Stepwise editing of a nanobody against ribosomal protein uL4

The target was the large ribosomal subunit protein uL4 from Bacillota, or possibly one domain of it, with the sequence: MSSKVKSSEIIVLDQLQMAAPKTKEFAAILNNLKVDRKALVVTAAYEENVALSARNIPGVKFVVAEGINVLDVMVYDKLIITKDAVQKVEEVFA

The starting nanobody, numbered sequentially along its chain, was: QVQLQESGGGLVQAGGSLRLSCAKSGRTFDYLATGWFRQAPGKEREFVAAIFLSSGRTNYADSVKGRFTILRDKGMNTAYLQMNSLEPEDTAVYYCAAGLGVRPLEGLYKFWGQGTQVTVSS

Structure prediction before any mutation:
């Protein structure tokens, strides 16, 4: 199929917590959210288990809200952000 | 496909008012902020105003402060721009934009409308 459609989406989660770093489990979470493009995962504070789980998934980048930047916003098609991180992202981009 | 469509532009005499609206198709979670940029003939596109849709926090260019008001349309998950005390220098194509912030940085705005002409005659 020849048509290419650019897709952008913001997915707000109430929480994103992992008891241990598990890349396969995190990939399944992203699949259940129907994330099929490059995704930026944003939390309010550093979440080591999420960061370690995400680092080996191609096309996925983890950032803390205070470290989000315009380049990442431009590069990544999907934004997966926790509810408590939204306010912090607003402060960064106010 | 997500689209932004501006409306409300037109011709108005100096001192008059216009209200620009921005309609959005698509999911309500596509962006955090809506704003307006404008481009006058022979000039670079410049920031006008933007608003966070959740918090209502705003940013305005100095040239429009006190004359323009950006307001959320929670029912349409977008914003409109009330423009009062219009002057000939406000003549431009006005673009609705949506993205992740209210700073005057075009890179934060991932979706753009096609523009609507505002002409202010003296």
């Amino acid at each position: 199929m020849s048509s290419k459609v650019k897709s952008s989406e913001i997915i707000v989660l109430d929480q994103l917590q992992m008891a241990a770093p598990k890349t396969k489990e995190f990939a399944a979470i992203l699949n259940n959210l129907k994330v099929d493009r490059k995704a930026l995962v944003v939390t309010a504070a550093y979440e080591e288990n999420v960061a370690l789980s995400a680092r080996n998934i191609p096309g996925v980048k983890f950032v803390v809200a205070e470290g989000i930047n315009v380049l990442d916003v431009m590069v990544y098609d999907k934004l997966i952000i926790t509810k408590d991180a939204v306010q912090k992202v607003e402060e960064v981009f106010a | 496909q997500v689209q932004l469509q501006e409306s409300g532009g037109g011709l108005v005499q100096a001192g008059g008012s216009l209200r620009l609206s921005c309609a959005k198709s698509g999911r309500t979670f596509d962006y955090l902020a809506t704003g307006w940029f404008r481009q006058a003939p022979g000039k670079e596109r410049e920031f006008v105003a933007a608003i966070f849709l959740s918090s209502g926090r705003t940013n305005y260019a100095d040239s429009v402060k006190g004359r323009f008001t950006i307001l959320r349309d929670k029912g349409m998950n977008t914003a409109y721009l009330q423009m009062n005390s219009l002057e000939p220098e406000d003549t431009a194509v006005y673009y609705c934009a949506a993205g992740l912030g209210v700073r005057p940085l075009e890179g934060l705005y991932k979706f753009w409308g096609q523009g609507t002409q505002v002409t202010v005659s003296s």

All structures and binding outcomes described here were computed, and none was measured.

The first variant was A33->S + G107->Y. Binder A33, in CDR1, had no consistent partner, while G107, in CDR3, grazed target V70, V73 and M74. The edits were predicted to leave the nanobody far less able to bind, and the starting design was kept. No reliable pose emerged. A tyrosine may not have fitted where glycine lay against the target, although the serine could also have been responsible.

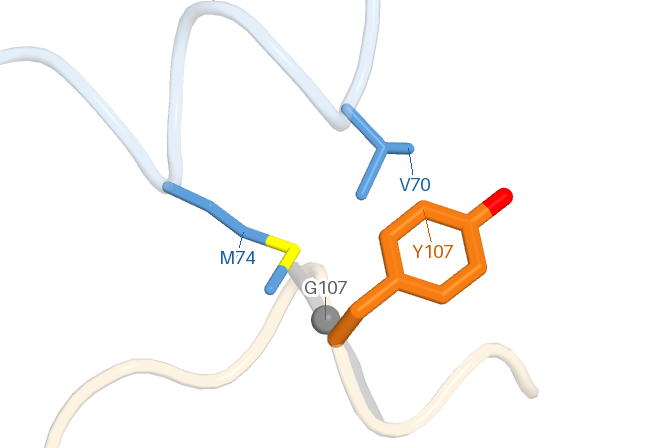
G107->Y laid onto the earlier pose near target V70 and M74, with the old residue in gray, the new in orange and the target's in blue. Here and below, any dashes link polar atoms that lie close in one sampled model; some don't hold up in repeat predictions, and the text doesn't count them.

In T28->I + L108->I, the CDR1 threonine had no stable contact, and the CDR3 leucine rested on target V70 and F93. The predicted result was poorer binding, and both edits were dropped. I28 found no partner and I108 kept the leucine's, while binder F52 lost target F93 and binder F111 gained target E9. In this pose, the added hydrophobic surface at position 28 apparently went unused.

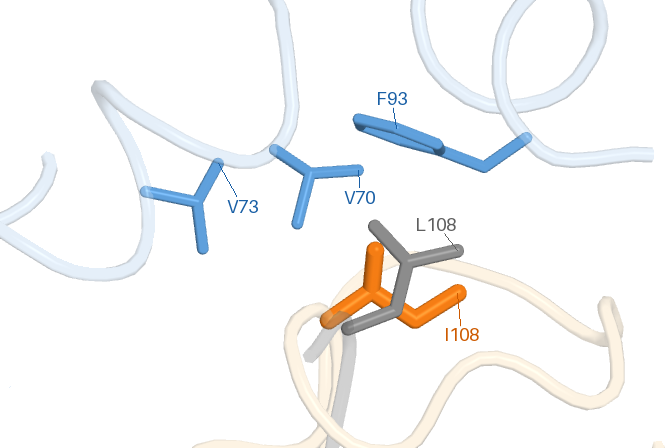
L108->I beside target V70, V73 and F93.

L53->A + K110->R replaced a CDR2 leucine without a regular partner and a CDR3 lysine that lay against target S8 and hydrogen-bonded to the backbone of V73 and Y76. Modelled binding was on par with the best design so far, which was retained. The A53 backbone bonded to target E90, R110 added a bond to the backbone of target D77, and binder Y31 reached target V12 and K83. Losses from binder F52, S55 and V102 to target E90 and F93 may have offset these gains.

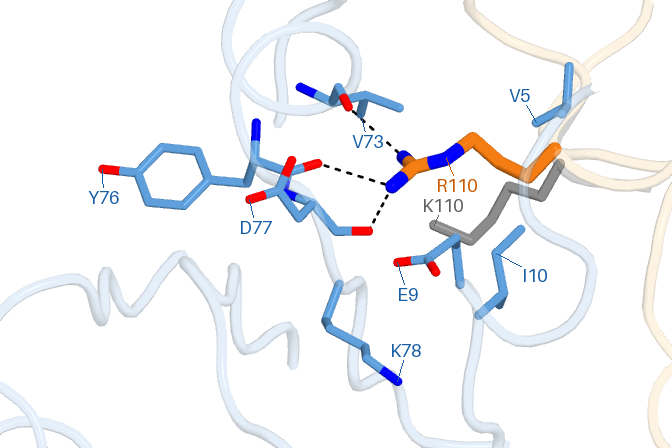
K110->R, with the old binder laid onto the new pose, among target V5, E9, I10, V73, Y76, D77 and K78.

L32->F + F52->I changed a CDR1 residue touching target V89 and a CDR2 ring covering target E90, F93 and A94. The variant was expected to bind much less strongly and was discarded. It had no dependable pose, so contacts could not explain the result, though crowding by the larger F32 was one possibility.

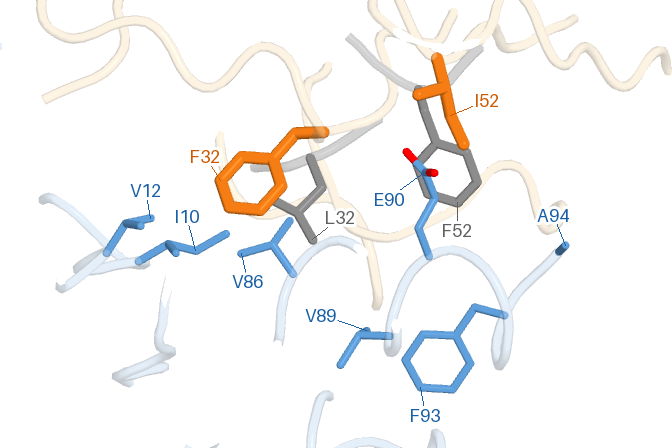
L32->F + F52->I with target I10, V12, V86, V89, E90, F93 and A94.

D30->S + L108->P altered a CDR1 aspartate that brushed target I10 and the leucine on target V70 and F93. The model left this nanobody less able to bind, and neither edit was kept. Its placement was uncertain. Proline restricts the backbone and offers less hydrophobic surface than leucine, so it may have distorted CDR3.

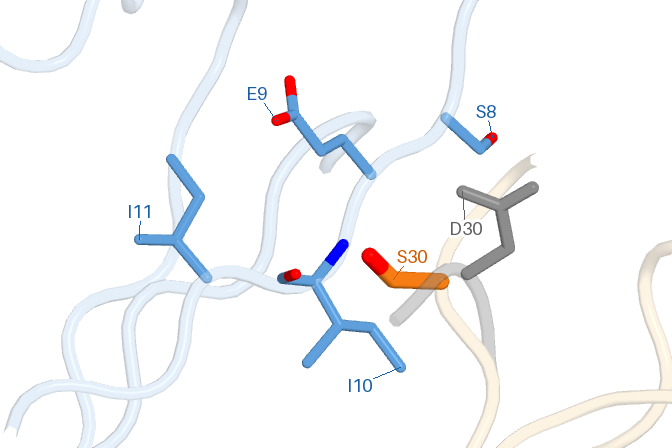
D30->S laid onto the earlier pose near target S8, E9, I10 and I11.

S55->Y + L108->V replaced the CDR2 serine hydrogen-bonded to target E90 and shortened the residue on target V70 and F93. The computed outcome was much poorer binding, and the starting design stood. No trustworthy complex was obtained. Tyrosine was perhaps too long to reproduce the serine's bond, or valine too short to fill the leucine's space.

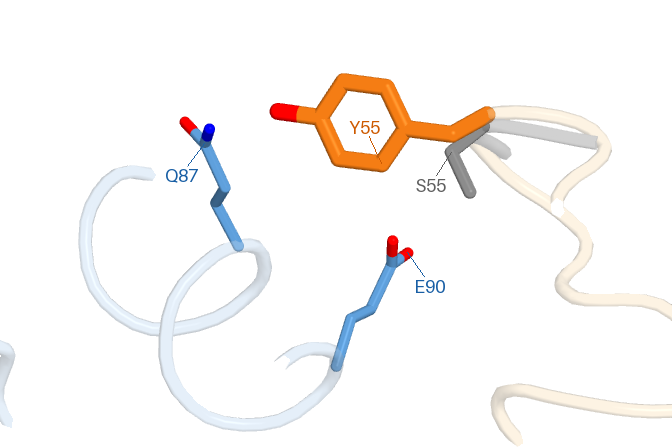
S55->Y laid onto the earlier pose beside target Q87 and E90.

F29->I + Y31->R exchanged two CDR1 aromatics, which only skimmed target I10 and, for F29, target E9. Predicted binding was far looser than for the best design so far, and the pair was rejected. The variant could not be placed with confidence. Such light contacts hardly explained the loss, and the rings may instead have supported the loop's shape.

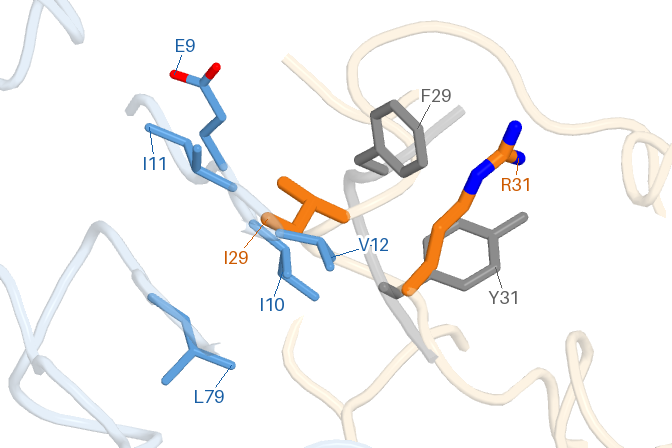
F29->I + Y31->R laid onto the earlier pose near target E9, I10, I11, V12 and L79.

D30->A + S55->H returned to the aspartate near target I10 and the serine bonded to target E90. This variant was predicted to bind less strongly and was set aside. It lacked a well-defined pose. As with tyrosine, a ring at position 55 may have disrupted a short polar contact, but the loss of D30 had also now featured in two setbacks.

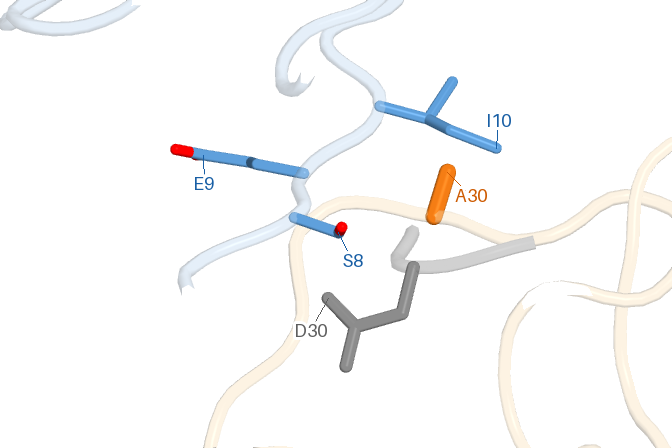
D30->A laid onto the earlier pose near target S8, E9 and I10.

F52->S + L53->A reduced two CDR2 side chains, the ring on target E90, F93 and A94 and its unengaged neighbour. The edits were predicted to leave the nanobody better able to bind, and it became the best design so far. The pose shifted, with binder S52, S54 and the A53 backbone bonding to target E90 in place of S55. Binder Y31 settled on target V12 and K83, while binder V102 loosened from target F93 and A94. Smaller residues plausibly let the loop gather hydrogen-bond donors around the glutamate.

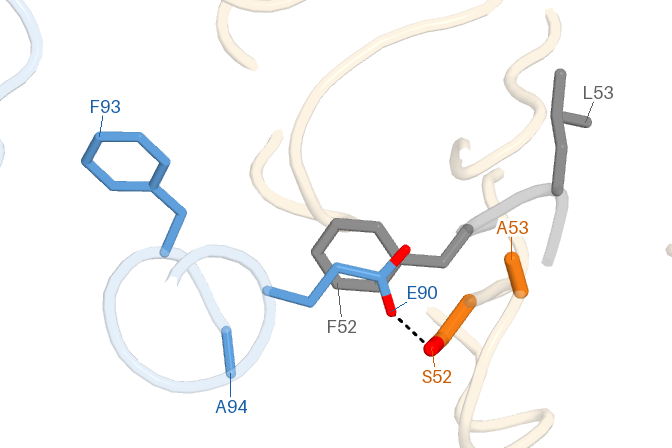
F52->S + L53->A with target E90, F93 and A94.

On this background, A33->S + V102->A changed an alanine whose backbone now bonded to target E90 and a CDR3 valine grazing target F93. The prediction was much poorer binding, and neither edit was carried forward. No reliable pose remained. A33->S had now appeared in two large losses, hinting that a hydroxyl was poorly tolerated there, although it was never tested alone.

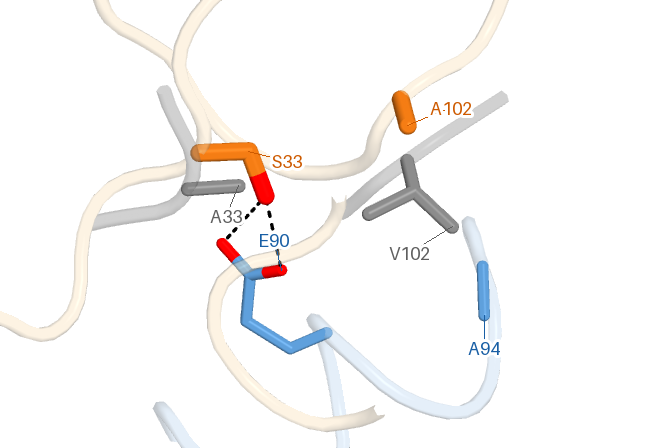
A33->S + V102->A with target E90 and A94.

In S54->T + G101->N, the CDR2 serine had bonded to target E90 through both backbone and side chain, and the CDR3 glycine had just reached the same glutamate. Modelled binding was looser than for the best design so far, so the edits were dropped. T54 merely brushed target Q87 and E90, and binder A53 lost its bond, although binder R57 formed a salt bridge with E90. N101 met target F93, while binder L100 lost target V89 and F93. Extra bulk seemed to have displaced existing contacts.

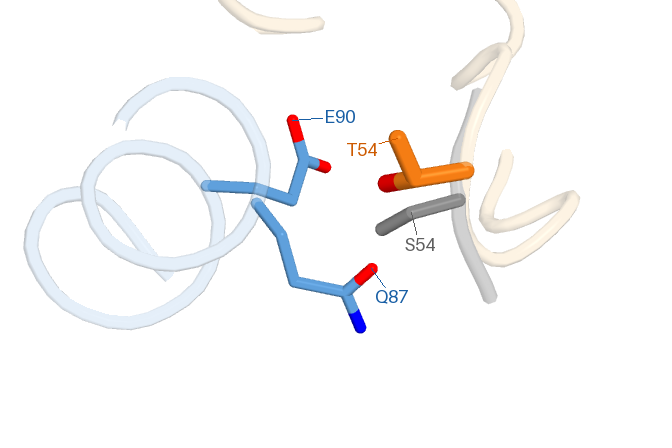
S54->T beside target Q87 and E90.

T28->F + F111->Y replaced the threonine at the edge of target I10 and V12 and a CDR3 ring lying on target E9 and I10. The variant was expected to bind less strongly and was not retained. F28 reached target V12 and K83, and Y111 bonded to the backbone of target I10. However, binder Y31 lost target V12, and binder K110 lost its packing against target V73. The large F28 may simply have competed with Y31 for the same surface.

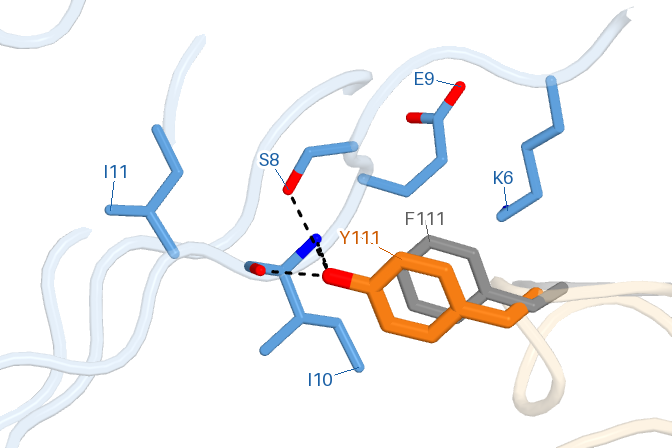
F111->Y with target K6, S8, E9, I10 and I11.

R57->Y + G107->A involved two marginal contacts, the CDR2 arginine with target A94 and the glycine with target V73 and M74. The nanobody was predicted to be about as able to bind as before, and the edits were not adopted. Y57 had no steady partner, whereas A107 rested on target M74. Binder V102 and R103 gained contacts as S52, L108 and K110 lost some, suggesting an even trade.

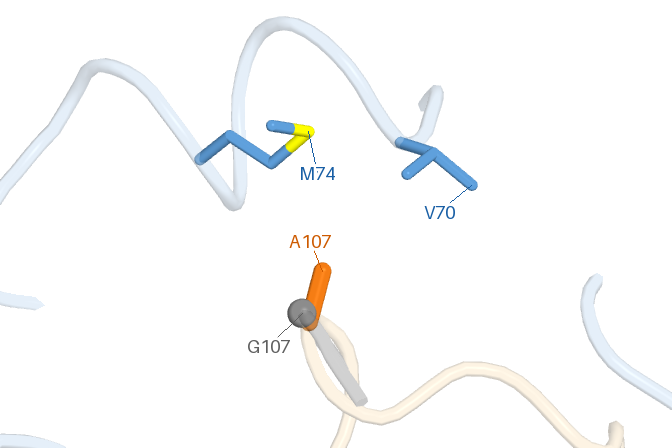
G107->A beside target V70 and M74.

S52->G + K110->R replaced the serine bonded to target E90 and the lysine that now lay on target I10 and V73, bonding to the latter's backbone. The computed result was improved binding, and both edits were carried forward. R110 formed a salt bridge with target E9 and bonded to the backbone of V73, Y76 and D77, as suits a guanidinium group with several donors. G52 scarcely met target E90, but binder S55 regained its bond there, and binder V102 recovered target F93 and A94. Since R110 had earlier been part of a neutral pair, the gain may have depended on the room that glycine left.

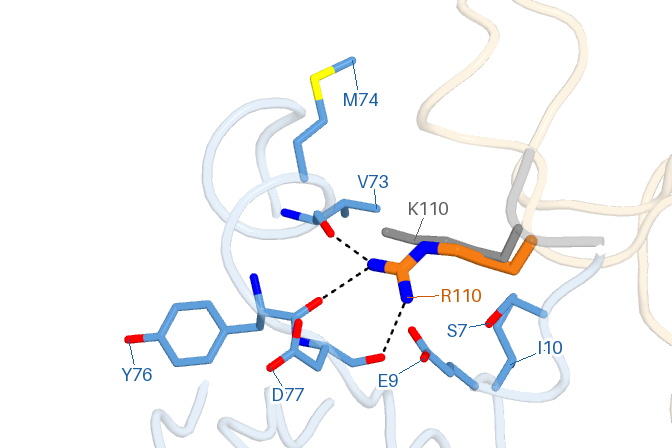
K110->R among target S7, E9, I10, V73, M74, Y76 and D77.

L108->F + F111->P changed the leucine on target V70, V73 and F93 and the ring on target S7, S8 and I10. Predicted binding was far looser than for the best design so far, and the variant was discarded. F108 kept the same partners, but P111 only grazed target S8, and binder Y31, S54 and L100 lost contacts despite gains elsewhere. Proline's loss of aromatic surface was a likely contributor, though F108 may also have crowded L100 away from target F93.

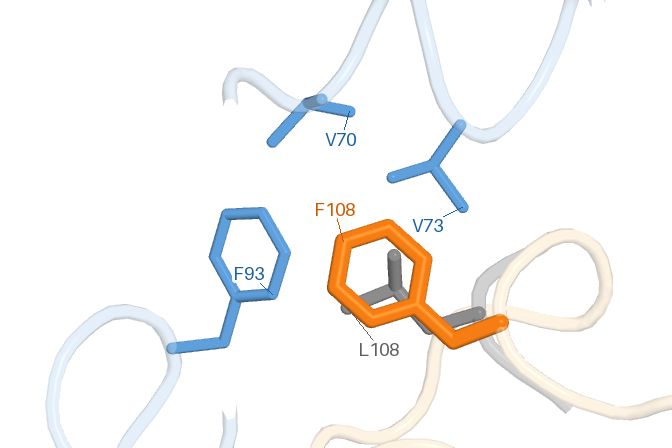
L108->F against target V70, V73 and F93.

L100->Y + G101->F enlarged the CDR3 leucine nestled among target I10, V73, L79, V89 and F93, and the glycine skimming target E90 and F93. The variant was predicted to bind much less strongly and was rejected. No credible pose was found, perhaps because two aromatic rings overfilled a hydrophobic hollow that leucine already occupied.

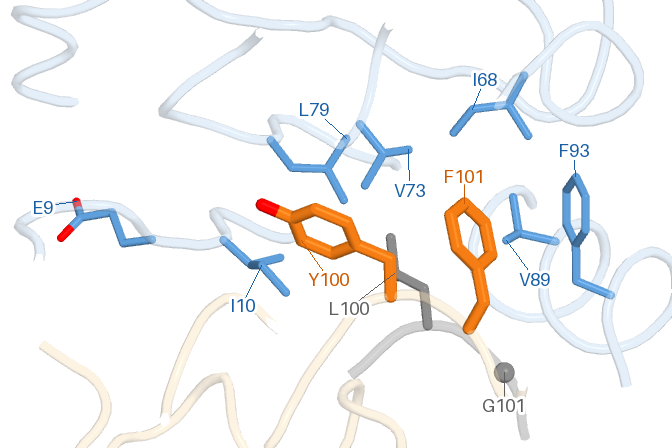
L100->Y + G101->F with target E9, I10, I68, V73, L79, V89 and F93.

T28->I + L108->I then recurred, with the threonine now bordering target I10 and V12 and the leucine on target V70, V73 and F93. This time the edits were predicted to leave the nanobody better able to bind, and both were kept. I28 lay against target I10 and V12, while I108 held V70 and F93. Binder R110 lost its salt bridge, and L100 and L105 lost some packing. The intervening edits had probably brought position 28 within reach of a hydrophobic strand, which would explain the contrast with the earlier outcome.

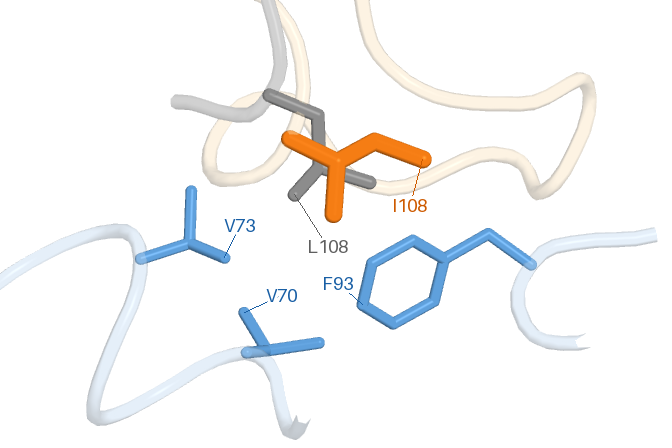
L108->I with target V70, V73 and F93.

Y31->D + A53->Q replaced the tyrosine that covered target V12, K83 and V86 and hydrogen-bonded to K83, along with the alanine whose backbone bonded to target E90. The modelled outcome was poorer binding, and the edits were dropped. Q53 preserved the backbone bond, but D31 touched only target K83. A negative charge beside that lysine apparently could not replace the ring's broad contact.

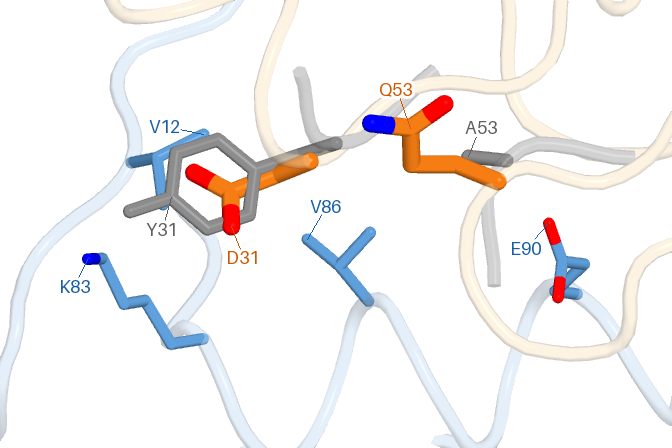
Y31->D + A53->Q with target V12, K83, V86 and E90.

I108->L + R110->K reverted the isoleucine on target V70 and F93 and the arginine that lay on target S8 and I10 and bonded to the backbone of V73, Y76 and D77. Predicted binding was on par with the best design so far, so I108 and R110 stayed. L108 regained target V73 and binder L105 regained V70, while K110 kept only the V73 bond and I10 contact. Either the reversions offset each other, or the earlier gains owed more to G52 and I28.

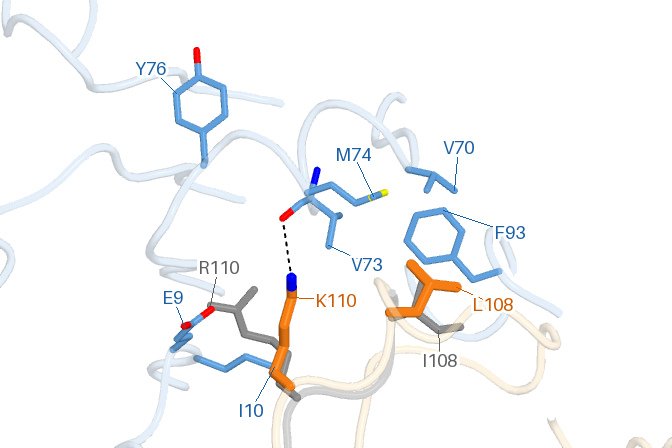
I108->L + R110->K with target E9, I10, V70, V73, M74, Y76 and F93.

The best design overall carried T28->I + F52->G + L53->A + L108->I + K110->R. It was predicted to bind far better than the starting nanobody, with a confidently modelled interface, and had the sequence: QVQLQESGGGLVQAGGSLRLSCAKSGRIFDYLATGWFRQAPGKEREFVAAIGASSGRTNYADSVKGRFTILRDKGMNTAYLQMNSLEPEDTAVYYCAAGLGVRPLEGIYRFWGQGTQVTVSS

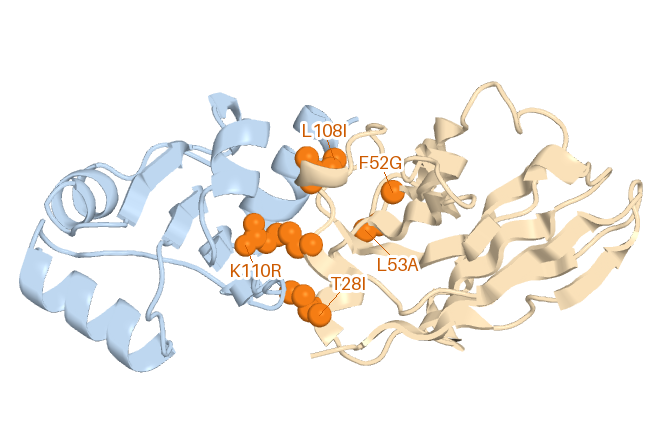
The final complex, with the target in pale blue, the binder in pale orange and the side chains that differ from the start as orange spheres.

Taken together, the predictions favored a binder that covered the target's hydrophobic face with moderately sized aliphatic side chains. Binder L100 sat among target V73, L79, V89 and F93, and leucine or isoleucine at 108 lay on target V70 and F93. Alongside, binder I28 and the rings of Y31 and F111 covered target I10, V12, K83 and V86.

The favored polar contacts relied heavily on backbones. Small residues at binder positions 52 and 53 accompanied hydrogen bonds from A53, S54 and S55 to target E90. Binder V102 and R103 paired with the backbone of target F93, and arginine or lysine at binder position 110 reached the target backbone at V73, with arginine extending to Y76 and D77.

The predictions disfavored variants with proline at binder position 108 or 111, new aromatic rings at 32, 55, 100, 101 or 107, serine at 33, or a charged residue in place of Y31. Because the edits came in pairs, these assignments remained inferences, and added hydrophobic surface appeared to be favored only where the pose brought it to the target without displacing a neighbour.